Designing a minibinder against a bacterial plasmid stabilization protein

How does a helical binder cover a surface that is oily in one place, acidic in another and basic in a third? This site on a bacterial plasmid stabilization protein poses that problem, with valines and leucines on its strands, carboxylates on a strand and nearby loops, and positive charges on a helix.

The target sequence: MTQKYEMRSLVLTPKFKRAFRKFVKRNAVLQKRIEDTLQQMEADVFAPNLGTHKLSGKLDGLQSCSCGYDCRIVFSIEQDTESDDEVIVLLDIGTHDEVY

The starting minibinder, 94 residues long: DKEKEARILYRKLLVRSYRFFQAYKKLVKSKGDKKEILKEIAKAKEGLKALEEVKEKLEKAFDELDEDTKKEYKELLEEVTKATKKLREIEKEN

Computed backbone of the complex, before any changes:
């Protein structure tokens, strides 16, 4: 039985945007890698290579995925109350120590 | 857990604000006839109403948010207020 994978819109929070700029600084290669990761999240946030997993403790209800070595994106998946669509809310990005 | 509930409301507000801004930006760029412009105005107003419903709930729990999130909320509201004002101006012109 074949099932289409779900594409989801990304919502970038102000915190995520600031963290992204701080994390990439002037590193164009890193910026491109992260942008490619965001495109993969839109296509299938649960693709195995992203390593998406649920968080616990104070971050319960949130998830994270990998954007490369010591690069983590913290997000939530939210229902759009006016449609059946799900939306990915990007909350933070950084190293393991910076986001956890 | 009051903090967790407030964070959930904030995330819902972010999604509804995103939908409102999508409709608003489409309206601002609209070059169609007046019938199409009126349709886009209605869509933006629907998005604004949905946003405001969550905003009212979140304001009751505002003190439960951390300081960074409180600052983000205030910045978001400034942008919503600017867009709402422009929406009203467009509405009056049509």
């Amino acid at each position: 039985m074949t099932q289409k994978y779900e594409m989801r819109s990304l919502v970038l929070t102000p915190k995520f945007k600031r963290a992204f700029r701080k994390f990439v600084k002037r590193n164009a290669v890193l910026q491109k890698r992260i942008e490619d990761t965001l495109q993969q999240m839109e296509a299938d946030v649960f693709a195995p290579n992203l390593g998406t997993h649920k968080l616990s403790g104070k971050l319960d209800g949130l998830q994270s995925c990998s954007c490369g070595y010591d690069c983590r994106i913290v997000f939530s998946i939210e229902q759009d109350t006016e449609s059946d669509d799900e939306v990915i809310v990007l909350l933070d990005i950084g190293t393991h120590d910076e986001v956890y | 857990d009051k903090e967790k509930e407030a964070r959930i409301l904030y995330r819902k507000l972010l999604v509804r604000s995103y939908r409102f801004f999508q409709a608003y930006k489409k309206l601002v760029k609209s070059k169609g006839d007046k019938k199409e412009i009126l349709k886009e105005i209605a869509k933006a107003k629907e998005g604004l109403k949905a946003l405001e419903e969550v905003k009212e709930k979140l304001e009751k729990a505002f003190d439960e948010l951390d300081e960074d999130t409180k600052k983000e909320y205030k910045e978001l509201l400034e942008e919503v207020t600017k867009a709402t004002k422009k929406l009203r101006e467009i509405e009056k012109e049509n």

At the outset, the binder's first helix lies across the target's strands, while its third meets target Pro14 and Arg18. Every structure and binding verdict here comes from computation, not experiment. Each round mutates the best design so far.

1. How does p.Thr81Asp compare with the starting design in affinity? It is predicted to match it closely. Binder position 81, on the third helix, has no lasting contact with the target as either threonine or aspartate. Binder Arg11 loses its contacts with target Ser76 and Leu91, at no evident cost. We stay with the starting design.

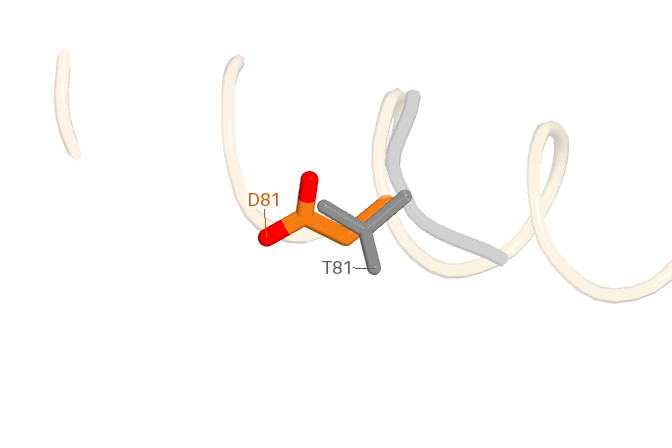
The p.Thr81Asp site, with the old side chain gray and the new one orange; target residues, blue in close-ups, are too distant to appear. In every panel, a dashed line is a polar contact in that particular model; the discussion ignores those that don't recur across predictions.

2. What does p.Leu14Gln + p.Glu72Asp do to recognition of the target? Predicted recognition improves. On the binder's first helix, Gln14 rests against target Thr13, as leucine did. On the third, the shorter Asp72 keeps the contact with target Pro14 and the salt bridge to Arg18, and now also touches target Lys15 and hydrogen-bonds to its backbone. Binder Asp68 gains a salt bridge to that lysine, while binder Lys71 comes against the like-charged Arg18. The shorter acid may draw the helix closer, but we cannot divide the credit. Both mutations carry forward.

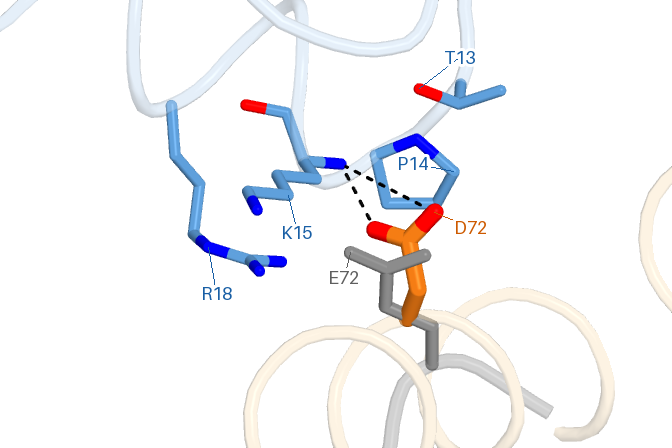
The p.Glu72Asp mutation beside target Thr13, Pro14, Lys15 and Arg18.

3. Do we keep or toss p.Asp72Tyr? Toss; predicted binding worsens greatly. Tyrosine still lies against target Pro14 and Lys15, but the backbone hydrogen bond and the salt bridge to Arg18 disappear, as does binder Asp68's bridge to Lys15. A bulky neutral ring seems a poor substitute for a carboxylate on this basic patch.

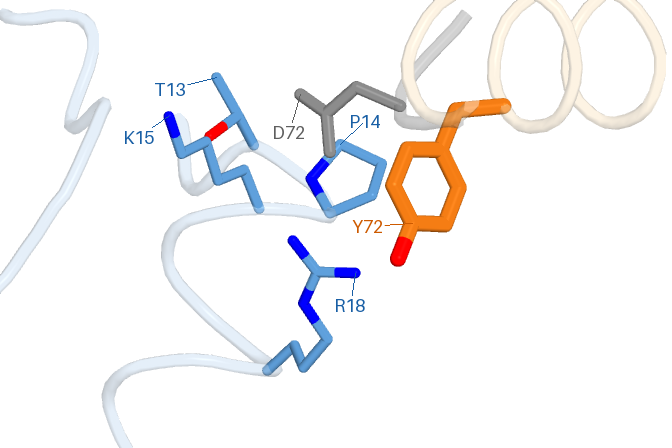
The p.Asp72Tyr mutation beside target Pro14, Lys15 and Arg18.

4. Does p.Asp72Val + p.Glu75Tyr raise, lower or preserve binding? It lowers predicted binding sharply. Both binder acids had touched target Pro14 and paired with Arg18. The variant cannot be placed reliably on the target, so there are no new contacts to read. Lost charge pairing is a plausible cause, though neither mutation can be blamed alone. We drop both.

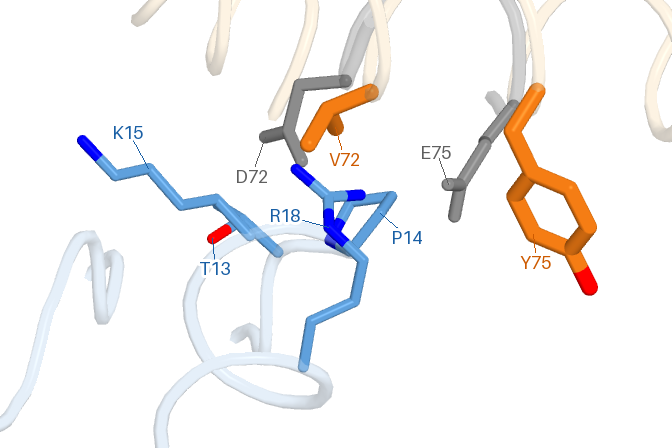
The p.Asp72Val + p.Glu75Tyr variant overlaid on the earlier pose, near target Pro14, Lys15 and Arg18.

5. How does p.Tyr10Met + p.Asp72Gln measure up to the best design so far? Its predicted affinity falls short. Binder Tyr10 had grazed target Thr13 and Pro14, whereas methionine finds no stable contact. Binder Gln72 touches only target Lys15, giving up the salt bridge and backbone hydrogen bond. Neutralizing position 72 may again be costly, but the methionine could contribute. Neither stays.

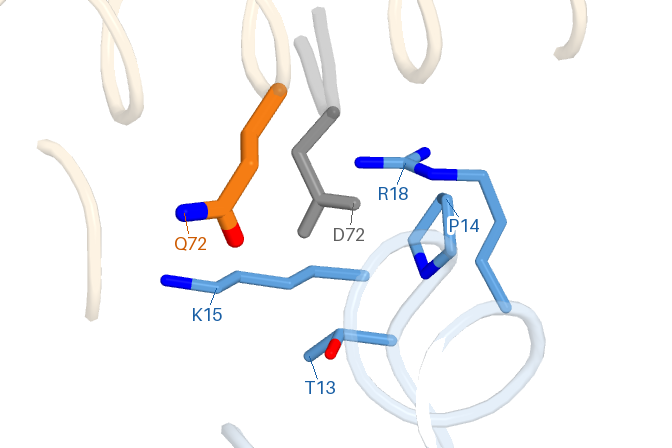
The p.Asp72Gln mutation with target Pro14, Lys15 and Arg18.

6. How is recognition affected by p.Gln14Thr + p.Asp72Glu? It suffers in the prediction. Where binder Gln14 sat against target Thr13, threonine only brushes Val11, Thr13 and Val89. Binder Glu72 keeps the charge but merely touches target Lys15, and binder Asp68 loses its salt bridge. Glutamate did reach target Arg18 in the starting design, so length alone may not explain this. We discard the pair.

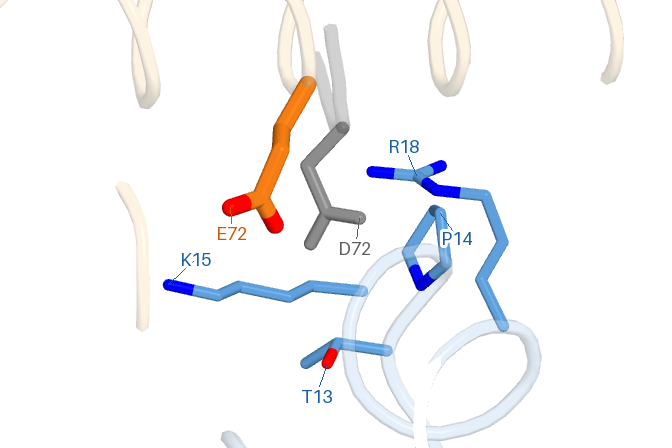
The p.Asp72Glu mutation with target Thr13, Pro14, Lys15 and Arg18.

7. Keep or toss p.Arg16Thr + p.Lys71Gln? Either; computed binding is about the same. Binder Thr16 gives up arginine's contact with target Thr81. Binder Gln71 removes a positive charge beside target Arg18 but now hardly reaches that residue. The effects may cancel, or both may be small. The best design so far stands.

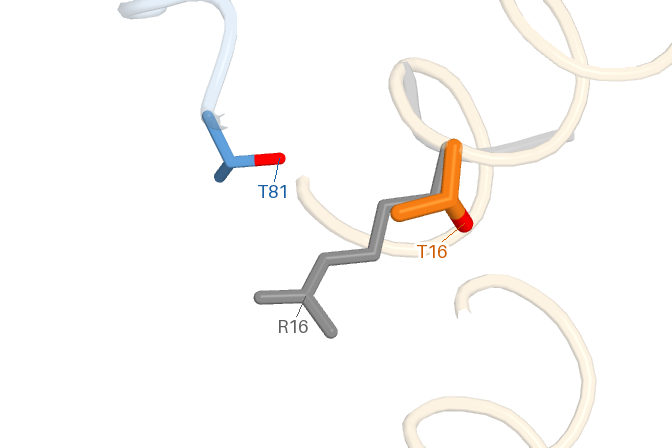
The p.Arg16Thr mutation beside target Thr81.

8. Is binding raised, lowered or preserved by p.Tyr18Trp? Raised, according to the prediction. On the binder's first helix, tyrosine lay against target Ser9 and Val11; tryptophan keeps both and extends to Val87. The larger ring probably covers this nonpolar strand surface more fully. Elsewhere, binder Arg19 gains a salt bridge to target Glu82, and binder Arg11 settles against target Leu91. Trp18 carries forward.

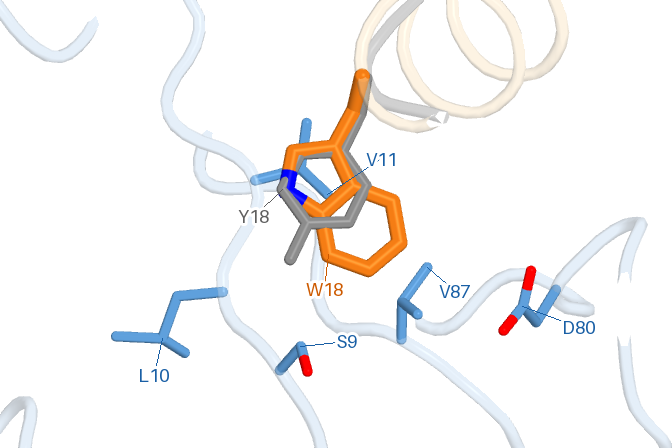
The p.Tyr18Trp mutation among target Ser9, Leu10, Val11, Asp80 and Val87.

9. How does p.Thr81Asp compare with the best design so far, now that Trp18 is present? Predicted affinity is again a close match. Neither side chain engages the target, and binder Arg11 merely slips off target Leu91. The binder retains its threonine.

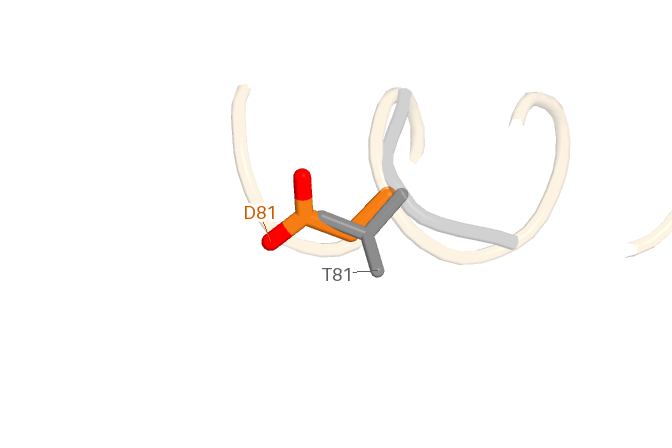
The p.Thr81Asp site, with no target residue near enough to draw.

10. What happens to recognition with p.Trp18Thr? It is predicted to suffer badly. The binder's tryptophan had spanned target Ser9, Val11 and Val87, and with threonine no trustworthy arrangement of the complex emerges. Tryptophan outranking both tyrosine and threonine suggests that this patch rewards a broad ring. Trp18 stays.

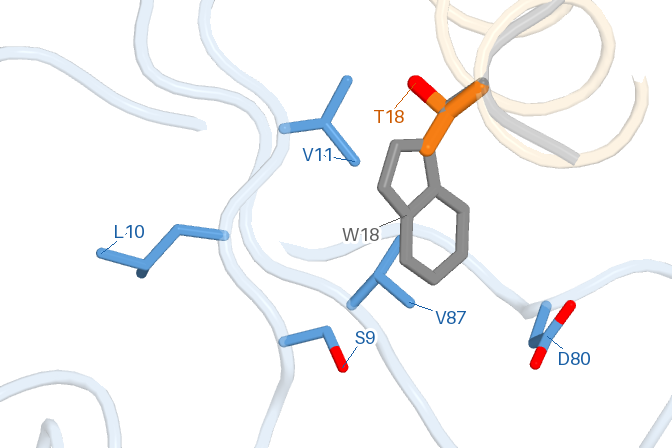
The p.Trp18Thr variant overlaid on the earlier pose, near target Ser9, Val11 and Val87.

11. Should we keep or toss p.Ala23His + p.Asp68Glu? Keep; predicted binding improves greatly. Binder Ala23 had no persistent partner, whereas histidine leans on Glu82 in a target loop and hydrogen-bonds to it. Binder Asp68 paired only with target Lys15, while the longer glutamate bridges to Arg18 as well. Binder Lys71 leaves that arginine, and binder Asp72 loses its hydrogen bond to the target backbone. Either mutation, or both, could supply the gain, and they carry forward together.

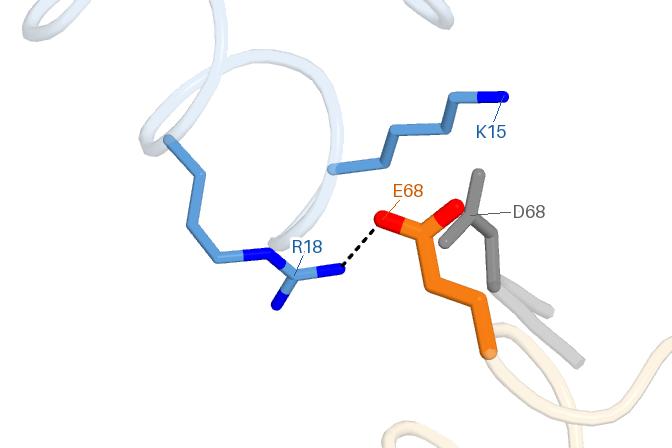
The p.Asp68Glu mutation beside target Lys15 and Arg18.

12. Does p.Glu3Ala + p.Val28Leu raise, lower or preserve binding? It lowers modelled binding. Neither of these positions on the binder's first helix holds a contact with the target before or after, yet the binder docks differently. The contacts do not explain why. We keep neither mutation.

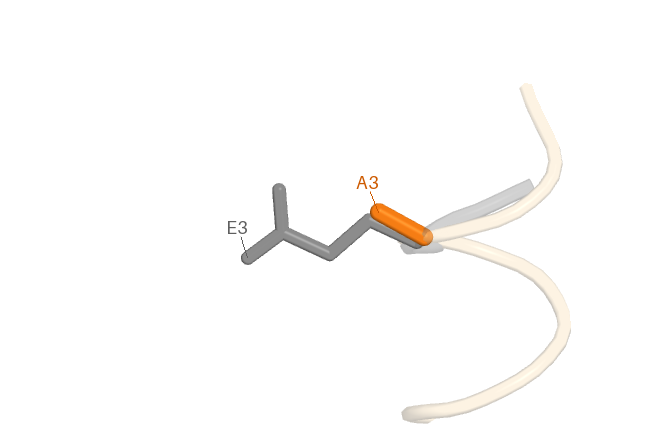
The p.Glu3Ala site, with the old binder overlaid on the new pose and no target residue in range.

13. Where does p.Arg11Gln stand against the best design so far? It falls far short in predicted affinity. Binder Arg11 had lain along target Leu62, Ser76 and Leu91, hydrogen-bonding to Ser76 and forming a salt bridge with Glu78. In a changed pose, glutamine touches target Leu91 and hydrogen-bonds to Asp92. It probably lacks the reach and charge to serve the leucines and Glu78 together. Arg11 stays.

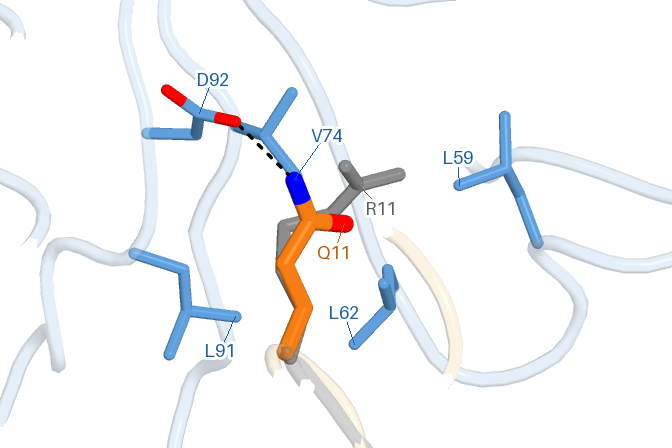
The p.Arg11Gln mutation near target Leu62, Leu91 and Asp92, with the old binder overlaid on the new pose.

14. How does recognition respond to p.Glu68Trp? Computed recognition suffers severely. The binder's new tryptophan still presses against target Lys15 and Arg18, but the salt bridges are gone. As with tyrosine at binder position 72, touching this basic helix apparently cannot replace pairing with its charges. We retain Glu68.

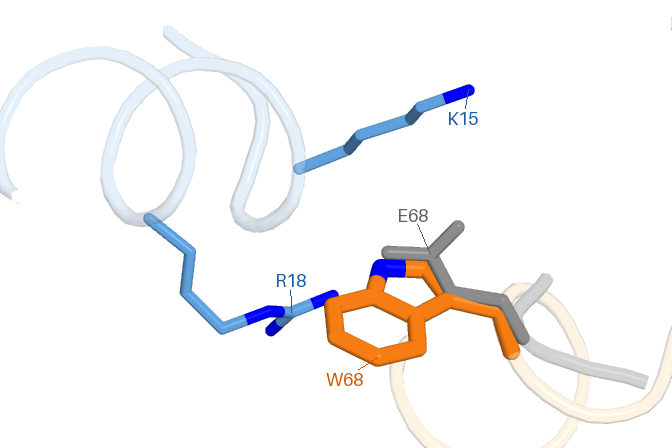
The p.Glu68Trp mutation beside target Lys15 and Arg18.

15. Is p.His23Lys one to keep or toss? Toss; binding is expected to worsen. Lysine might seem a natural partner for target Glu82, but it finds no lasting contact, and the binder sits differently. Histidine's compact, hydrogen-bonding ring may suit this loop better than a flexible charged chain.

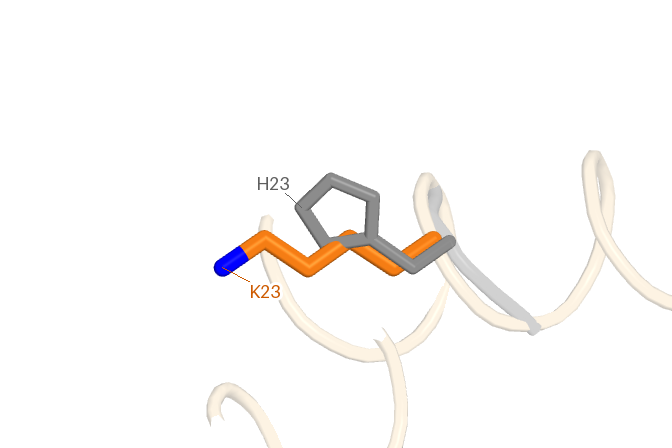
The p.His23Lys site, with the old binder overlaid on the new pose and no target residue close enough to show.

16. Does p.Val15Asn raise, lower or preserve binding? It lowers predicted binding steeply. Binder Val15 had nestled against target Glu78 and Val87. With the binder repositioned, asparagine touches target Leu62 and hydrogen-bonds to Ser76 and Glu78. Those bonds probably fail to repay the lost nonpolar fit and the cost of taking an amide out of water. Val15 stays.

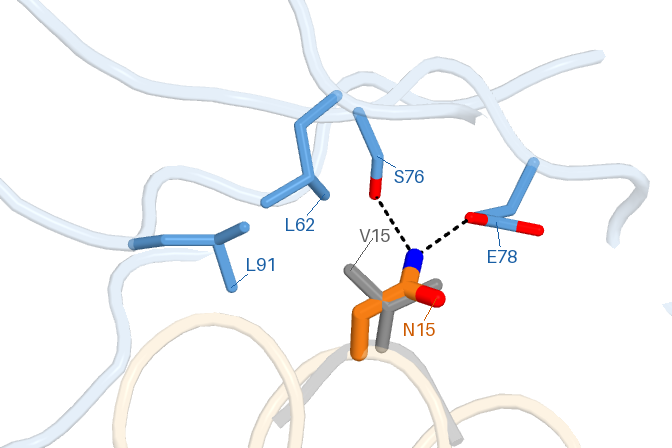
The p.Val15Asn mutation near target Leu62, Ser76, Glu78 and Leu91, with the old binder overlaid on the new pose.

The best design overall comes from round 11. It carries p.Leu14Gln + p.Tyr18Trp + p.Ala23His + p.Asp68Glu + p.Glu72Asp and is predicted to bind far better than the start, with a confidently modelled interface.

Its sequence: DKEKEARILYRKLQVRSWRFFQHYKKLVKSKGDKKEILKEIAKAKEGLKALEEVKEKLEKAFDELDEETKKDYKELLEEVTKATKKLREIEKEN

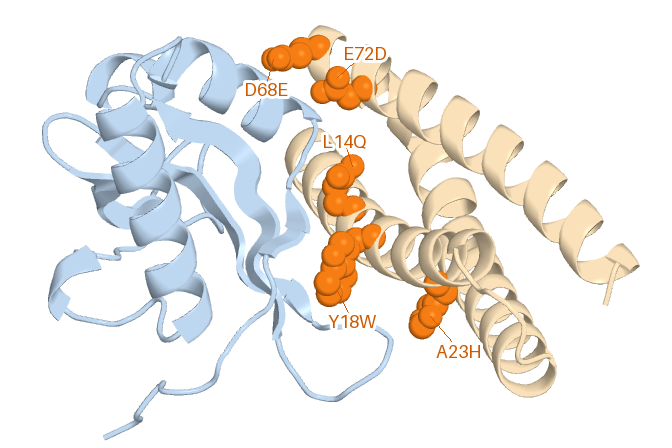
The whole final complex, with the target pale blue, the binder pale orange and the side chains that differ from the start as orange spheres.

What, then, does this target want? Along the binder's first helix, the predictions favor a long, positive Arg11 reaching target Glu78, a small nonpolar Val15 against target Val87, and a broad aromatic Trp18 over target Ser9, Val11 and Val87. At the acidic loop, the favored design sets binder His23 against target Glu82 and binder Arg19 against Asp80 and Glu82, although Arg19 itself is never varied. On the binder's third helix, the predictions favor acids, Glu68 and Asp72, facing target Lys15 and Arg18.

They argue against replacing those acids with neutral bulk, shrinking the ring at binder position 18, putting an amide at 11 or 15, or using lysine at 23. Away from the interface, binder position 81 tolerates aspartate, but the paired mutations at 3 and 28 warn that residues without target contacts can still alter the predicted fit.